Mutational analysis of a minibinder against a staphylococcal AraC effector-binding domain

A phenylalanine on one of the target's strands presented an aromatic surface to several binder side chains at once. The target was an AraC effector-binding domain-containing protein from Staphylococcus, and the binder an 88-residue minibinder. All structures and binding effects described here were model predictions, and experiments might show otherwise.

Target sequence: MNYRVEEKVSFIVSGYIREYASGQEAQENIYRFWLDFNEYNNGQYLMGLKNNQLDGLVGLCIPRQSGAMDYLIGVSVNKAINGCETIELPVTKYIVFDAVGKMPESIHRAMKEIHQQVLPKLDITLKNAPFFELYHSGDTEDDNYVTELWFPIE

Starting binder sequence: MKYTEEEIQKLLKDATEYANIVEEIYKKSIDPSEEEMKKVNETLAKMQENLIILFAIEDQLTEEQKEKYQELVKAINLLQRPFYFIAR

Predicted starting complex, target first:
């Protein structure tokens, strides 16, 4: 699996947020959030407001105390979007992986490989901080579609 | 609500053991069975119950106990990550 390391300046992401009581609840329900989000053309709206910090829609996983998490679907912006939630991401390094193929199976397969095979072989420490998927424009049903998976590292 | 020192230590110890159980399942199995995943999910739920209590009583924790709590929060977040991702 291909990866790169990128240093990123501080930036903000604005979008719509849902709260989940656990990782399992998130896993079982985030797809429904995406379905609702897509049904009302929210992607077109947000993409029209994005800046150039990240080139696409962001699925942002926000760990909370006690194992809960929030999930935000948004875009990087220069100013908070009125009516949206906004999260500031600090200056940090990221390890970035390409999940290649038809969604959502490509992401599920990539996540298992990253955590079970790739990260254990690297001398890298993940931060307990927000991490995200980056979805570029394009056909998510395409066998060549690439989703980027961004993890903050120490 | 007030917890005794012994109760706090048990919450921390049990959460650590739950994390170890999940880690051992993942270590033994690249592709855990349906039964193994049920055990993982049940164990993570127990771990989370303890972490919810510890967060609610954070002001009762010593600095060492707060550090252990934060390590356990990092652990549950990492143990949950293999199954997080949905995009559609």
């Amino acid at each position: 699996m291909n990866y790169r390391v990128e240093e990123k300046v501080s930036f903000i992401v604005s979008g719509y947020i849902r709260e989940y009581a656990s990782g399992q609840e998130a896993q079982e329900n985030i797809y429904r959030f995406w379905l609702d989000f897509n049904e009302y053309n929210n992607g077109q709206y947000l993409m029209g407001l994005k800046n150039n910090q990240l080139d696409g829609l962001v699925g942002l996983c926000i760990p909370r105390q006690s194992g809960a998490m929030d999930y935000l679907i948004g875009v990087s912006v220069n100013k908070a979007i009125n009516g949206c939630e906004t999260i500031e991401l600090p200056v940090t390094k990221y390890i970035v992986f390409d999940a290649v193929g038809k969604m959502p199976e490509s992401i599920h397969r990539a996540m298992k490989e990253i955590h079970q095979q790739v990260l254990p072989k690297l001398d890298i420490t993940l931060k307990n901080a927000p991490f995200f998927e980056l979805y570029h424009s394009g056909d998510t049903e395409d066998d060549n579609y690439v989703t980027e998976l961004w993890f903050p590292i120490e | 609500m007030k917890y005794t020192e012994e109760e706090i230590q048990k919450l921390l110890k049990d959460a650590t053991e739950y994390a170890n159980i999940v880690e051992e399942i993942y270590k033994k199995s690249i592709d855990p069975s349906e039964e193994e995943m049920k055990k993982v999910n049940e164990t993570l739920a127990k771990m989370q119950e303890n972490l919810i209590i510890l967060f609610a009583i954070e002001d009762q924790l010593t600095e060492e106990q707060k550090e252990k709590y934060q390590e356990l929060v990092k652990a549950i977040n990492l143990l949950q990550r293999p199954f997080y991702f949905i995009a559609r």

That phenylalanine, target F131, lay against binder R81, Y84 and F85, where the third helix gave way to a C-terminal tail. The binder's second and third helices also met the target loop carrying Q65 and S66. Each mutant was built on and compared with the baseline, the best design up to that point.

After L51S, in the binder's second helix, predicted binding deteriorated. L51 had rested against target S66, whereas the mutant could not be placed with confidence. Serine is smaller and favors helices less than leucine, so it may have weakened local structure.

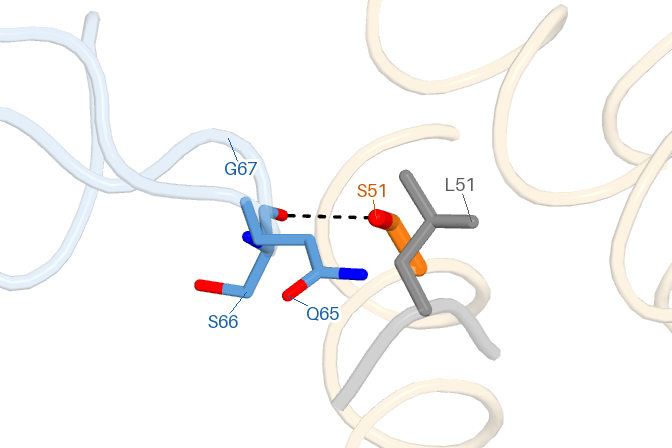
L51S near target Q65, S66 and G67, with the old side chain in gray, the new one in orange and target residues in blue. Here and below, any dashes link polar atoms that lie close in one sampled model; only those that persist from model to model count as bonds in the text.

The mutant pairing R81N, in the third helix, with A87I, in the tail, was predicted to bind more loosely than the baseline. R81 had lain against target H115, F131 and F151, while A87 only grazed P104. No reliable complex emerged. Asparagine plausibly lacked arginine's reach toward those rings, although the two effects could not be separated.

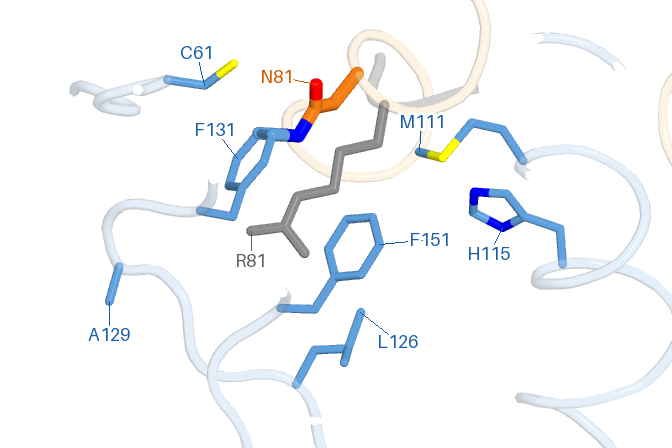
R81N with target residues including H115, F131 and F151.

With K74R in the third helix and I86R in the tail, the binder performed on a par with the baseline in the model. R74 stayed against target N128 and touched L126, but lost lysine's hydrogen bond to the L126 backbone. Position 86 moved from target H108 to W34, M103 and Y135. Arginine can lie along aromatic rings, but the exchange brought no net advantage.

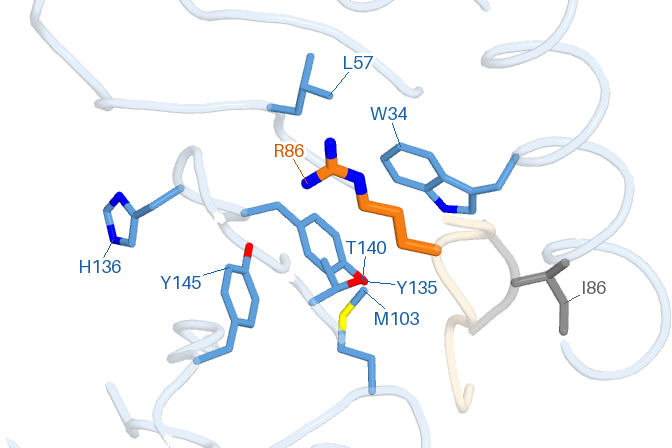
I86R with target residues including W34, M103 and Y135, the old binder laid onto the new pose.

The F83K mutant, altered in the tail, was predicted to bind worse. F83 had packed against target Q27 and hydrogen-bonded to it through its own backbone; the mutant's position was uncertain. Lysine could in principle keep that bond, which suggested that the lost ring or added charge mattered.

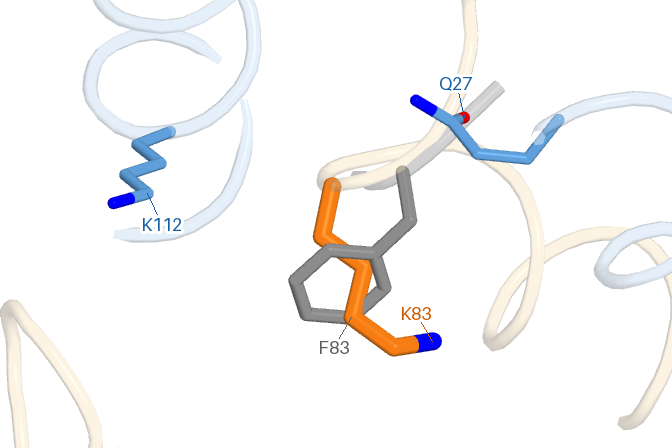
F83K beside target Q27 and K112.

Modelled binding declined after Q80R and F85L, in the third helix and tail respectively. Q80 had hydrogen-bonded to the backbones of target G23 and G67. F85 had sat among C61, I107, M111, F131 and E133, with a backbone hydrogen bond to H108. The mutant had no dependable pose, and either a bulkier residue at 80 or a smaller one at 85 could have been responsible.

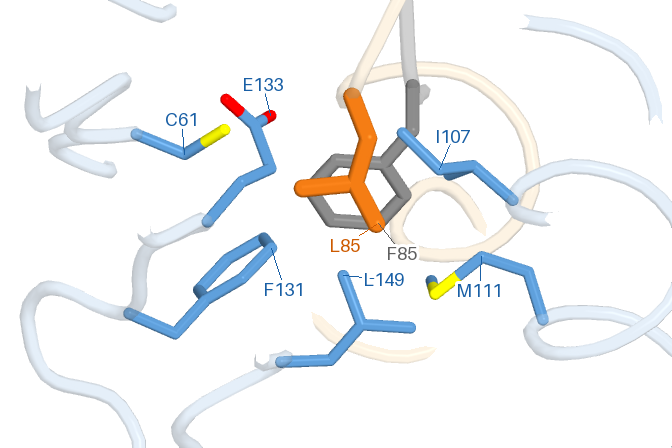
F85L amid target residues including C61, I107, M111 and F131.

I30Q, in the loop before the second helix, was probably indistinguishable from the baseline in predicted affinity. The backbone hydrogen bond from I30 to target Q116 disappeared, and Q30 merely brushed K112, Q116 and Q117. Binder F85 also traded C61, I107 and M111 for Q27 and H108, suggesting some freedom in how the tail sat.

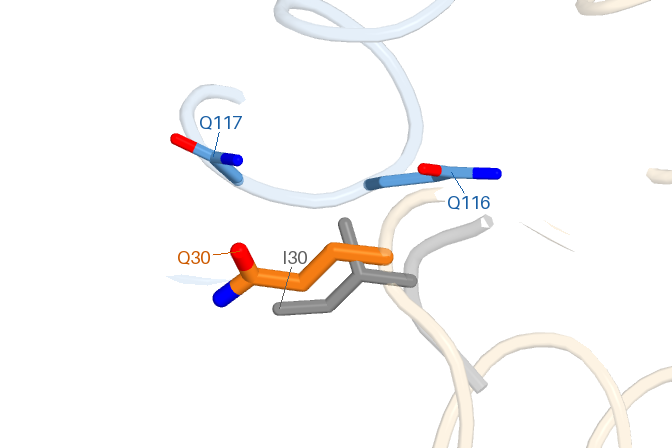
I30Q beside target Q116 and Q117.

Carrying I52K in the second helix and F85G in the tail, the binder performed worse than the baseline in the prediction. I52 had scarcely reached target S66, whereas F85 had occupied a largely hydrophobic patch. No trustworthy pose remained. Glycine removed the side chain and added flexibility, making it the likelier cause, though this pair could not establish that.

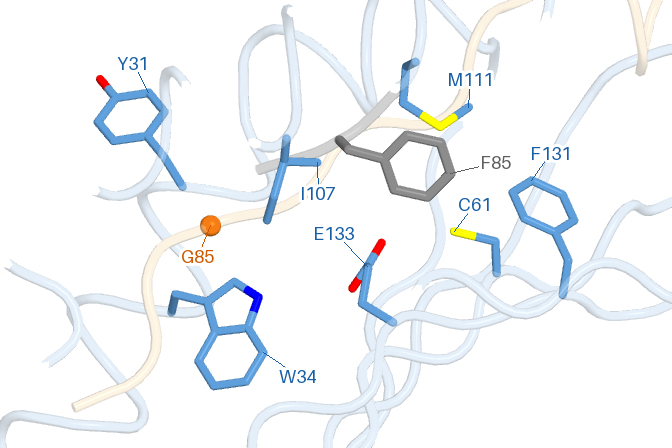
F85G with target residues including C61, I107, M111 and F131, the variant laid onto the earlier design's pose.

The mutant combining K74L and N77H, both in the third helix, was predicted to bind far better and became the baseline. L74 packed against target L126, giving up lysine's hydrogen bond. N77 had touched P63 and hydrogen-bonded to N128; H77 instead contacted P63, G67, M69 and F131 and hydrogen-bonded to the R64 backbone. Binder Q80 lost its hydrogen bonds, and L51 left S66. A ring able to both pack and hydrogen-bond seemed suited to this mixed surface, but neither mutation was tested alone.

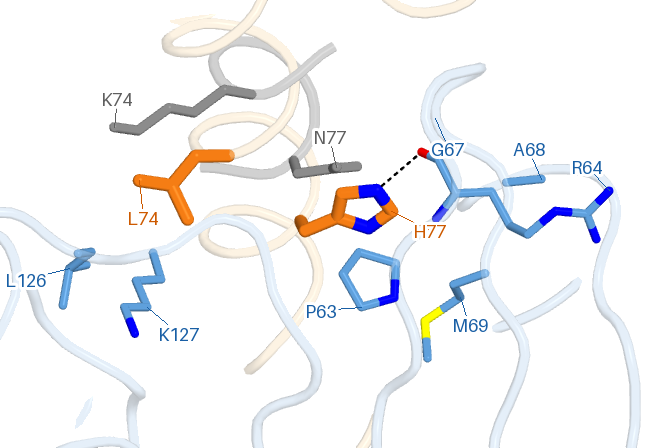
N77H and K74L with target residues including P63, R64, G67, M69 and L126.

Predicted binding deteriorated sharply after Q48M, in the second helix. Q48 had hydrogen-bonded to the backbones of target A21 and S66 while touching S22 and G67. Methionine, similar in length but without an amide, gave no credible complex, which pointed to a need for those bonds.

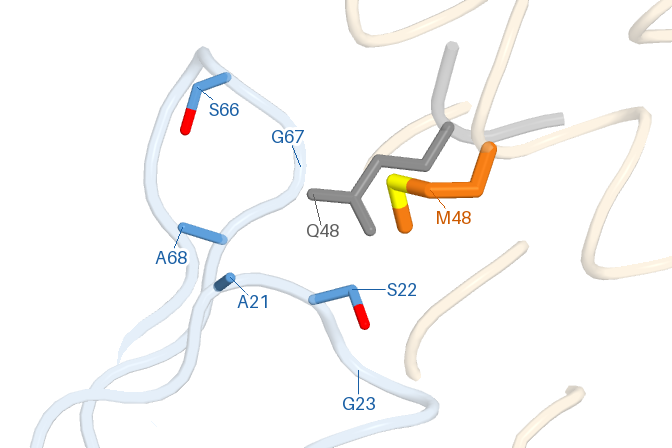
Q48M near target A21, S22, S66 and G67.

Q48D was expected to bind far more loosely than the baseline. It too left the pose unresolved. Aspartate is shorter than glutamine and cannot donate hydrogen bonds to backbone carbonyls, so polarity alone appeared insufficient to bridge target A21 and S66.

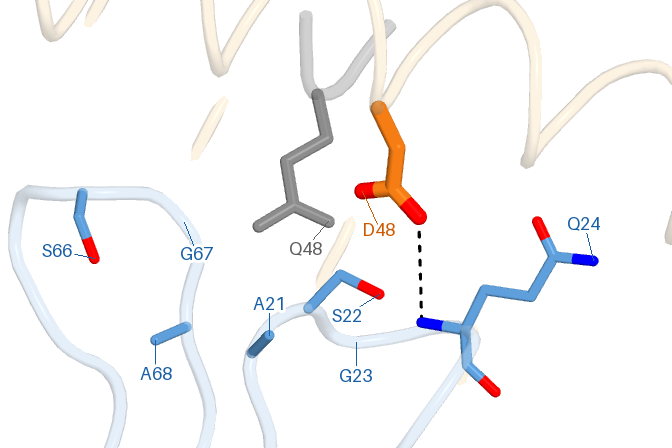
Q48D near target A21, S22, S66 and G67.

The N41H form, altered in the second helix, performed on a par with the baseline in the model. Histidine touched target Q24 as asparagine had, although the pose shifted and the tail's contacts rearranged. The position apparently had room for either polar residue.

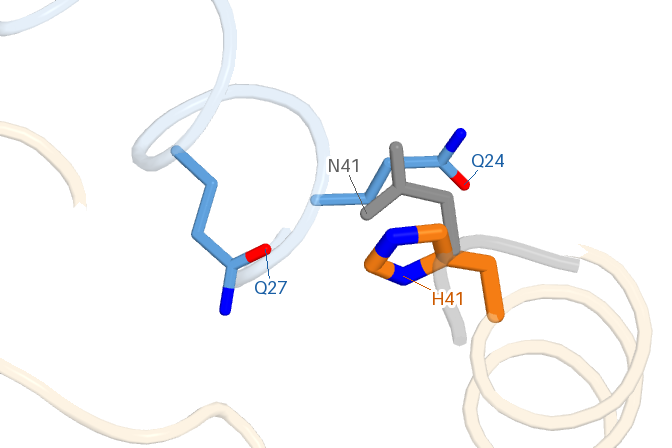
N41H beside target Q24 and Q27.

The I52K mutant, now without a second mutation, was predicted to bind about as well as the baseline. Lysine, like isoleucine, made only glancing contact with target S66. This tolerance implicated F85G in the earlier loss, although the baseline had changed in between.

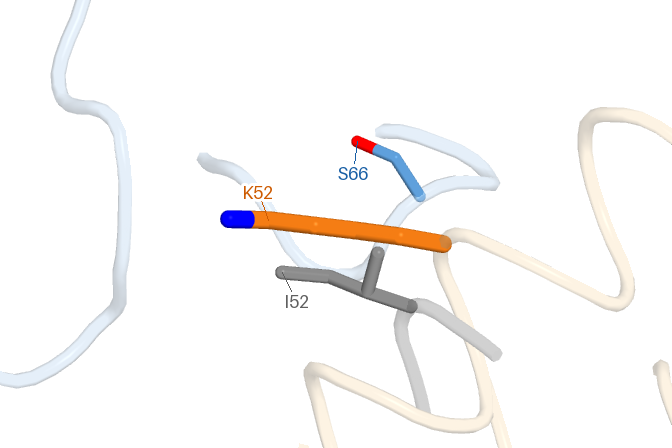
I52K beside target S66.

Computed binding improved after F55L, in the second helix, and this mutant became the baseline. Leucine kept phenylalanine's contacts with target Q65 and S66, while binder P82 left M111 and F85 left I107 and E133. A smaller side chain may have fitted the loop more comfortably, but the contacts did not explain the gain.

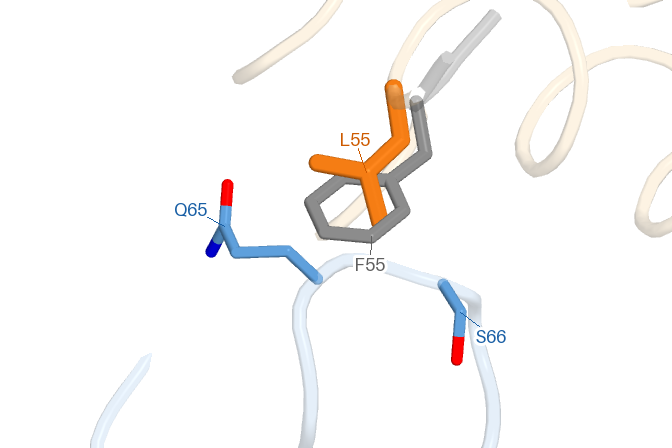
F55L against target Q65 and S66.

L78N, in the third helix, was predicted to bind more tightly than the baseline and was carried forward. L78 had packed against target L126, whereas N78 only skimmed it and H115. Binder L74 also left L126, but R81 and P82 gained contact with H115, and Y84 with M69. The benefit may therefore have been indirect, through reseating of the helix end and tail.

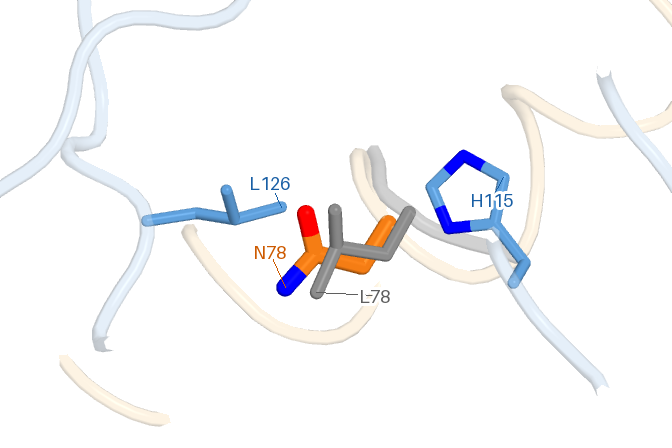
L78N near target H115 and L126.

The F85I form, changed in the tail, matched the baseline in predicted performance and was not retained. By this stage F85 packed only against target H108; isoleucine lightly touched Q27, I30 and H108, and binder R81 gained a hydrogen bond to H115. The ring had already left its original patch, which could explain this tolerance.

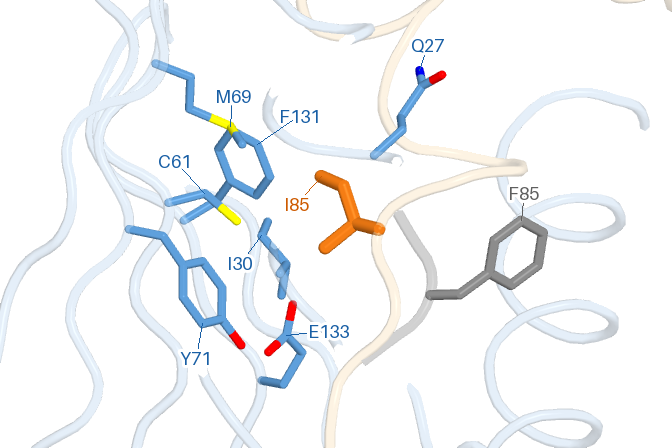
F85I with target residues including Q27, I30 and F131.

The best design carried F55L, K74L, N77H and L78N. It had a confidently modelled interface and was predicted to bind far better than the starting design.

Final binder sequence: MKYTEEEIQKLLKDATEYANIVEEIYKKSIDPSEEEMKKVNETLAKMQENLIILLAIEDQLTEEQKEKYQELVLAIHNLQRPFYFIAR

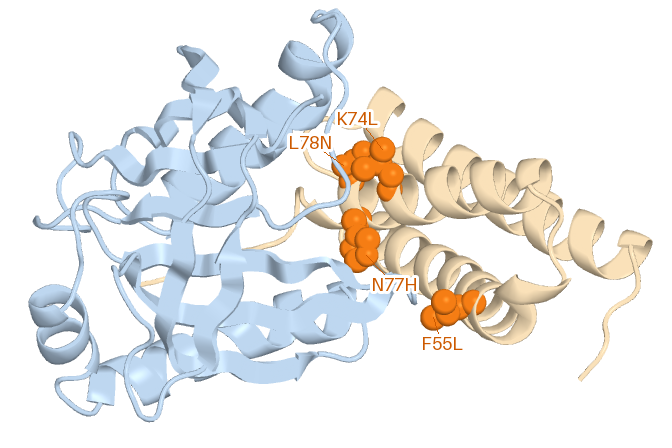
The final complex, with the target in pale blue, the binder in pale orange and side chains that differ from the start as orange spheres.

Against this target, the predictions favored a binder that gripped the P63 to G67 segment and laid its tail across the neighboring aromatic surface. Binder position 48 called for glutamine, whose amide reached the backbones of target A21 and S66. Histidine at 77, against target P63, R64 and G67, was favored together with leucine at 74. Leucine was preferred to phenylalanine at 55, and asparagine to leucine at 78. The predictions also supported keeping F83 against target Q27 and, less directly, R81 against H115, F131 and F151.

Binder positions 30, 41 and 52 tolerated the polar replacements tried, and 85 accepted isoleucine in the final background. The changes to avoid, by prediction, were above all methionine or aspartate at 48, followed by serine at 51 and lysine at 83. The pairs R81N with A87I and Q80R with F85L were also disfavored, as, probably, was glycine at 85.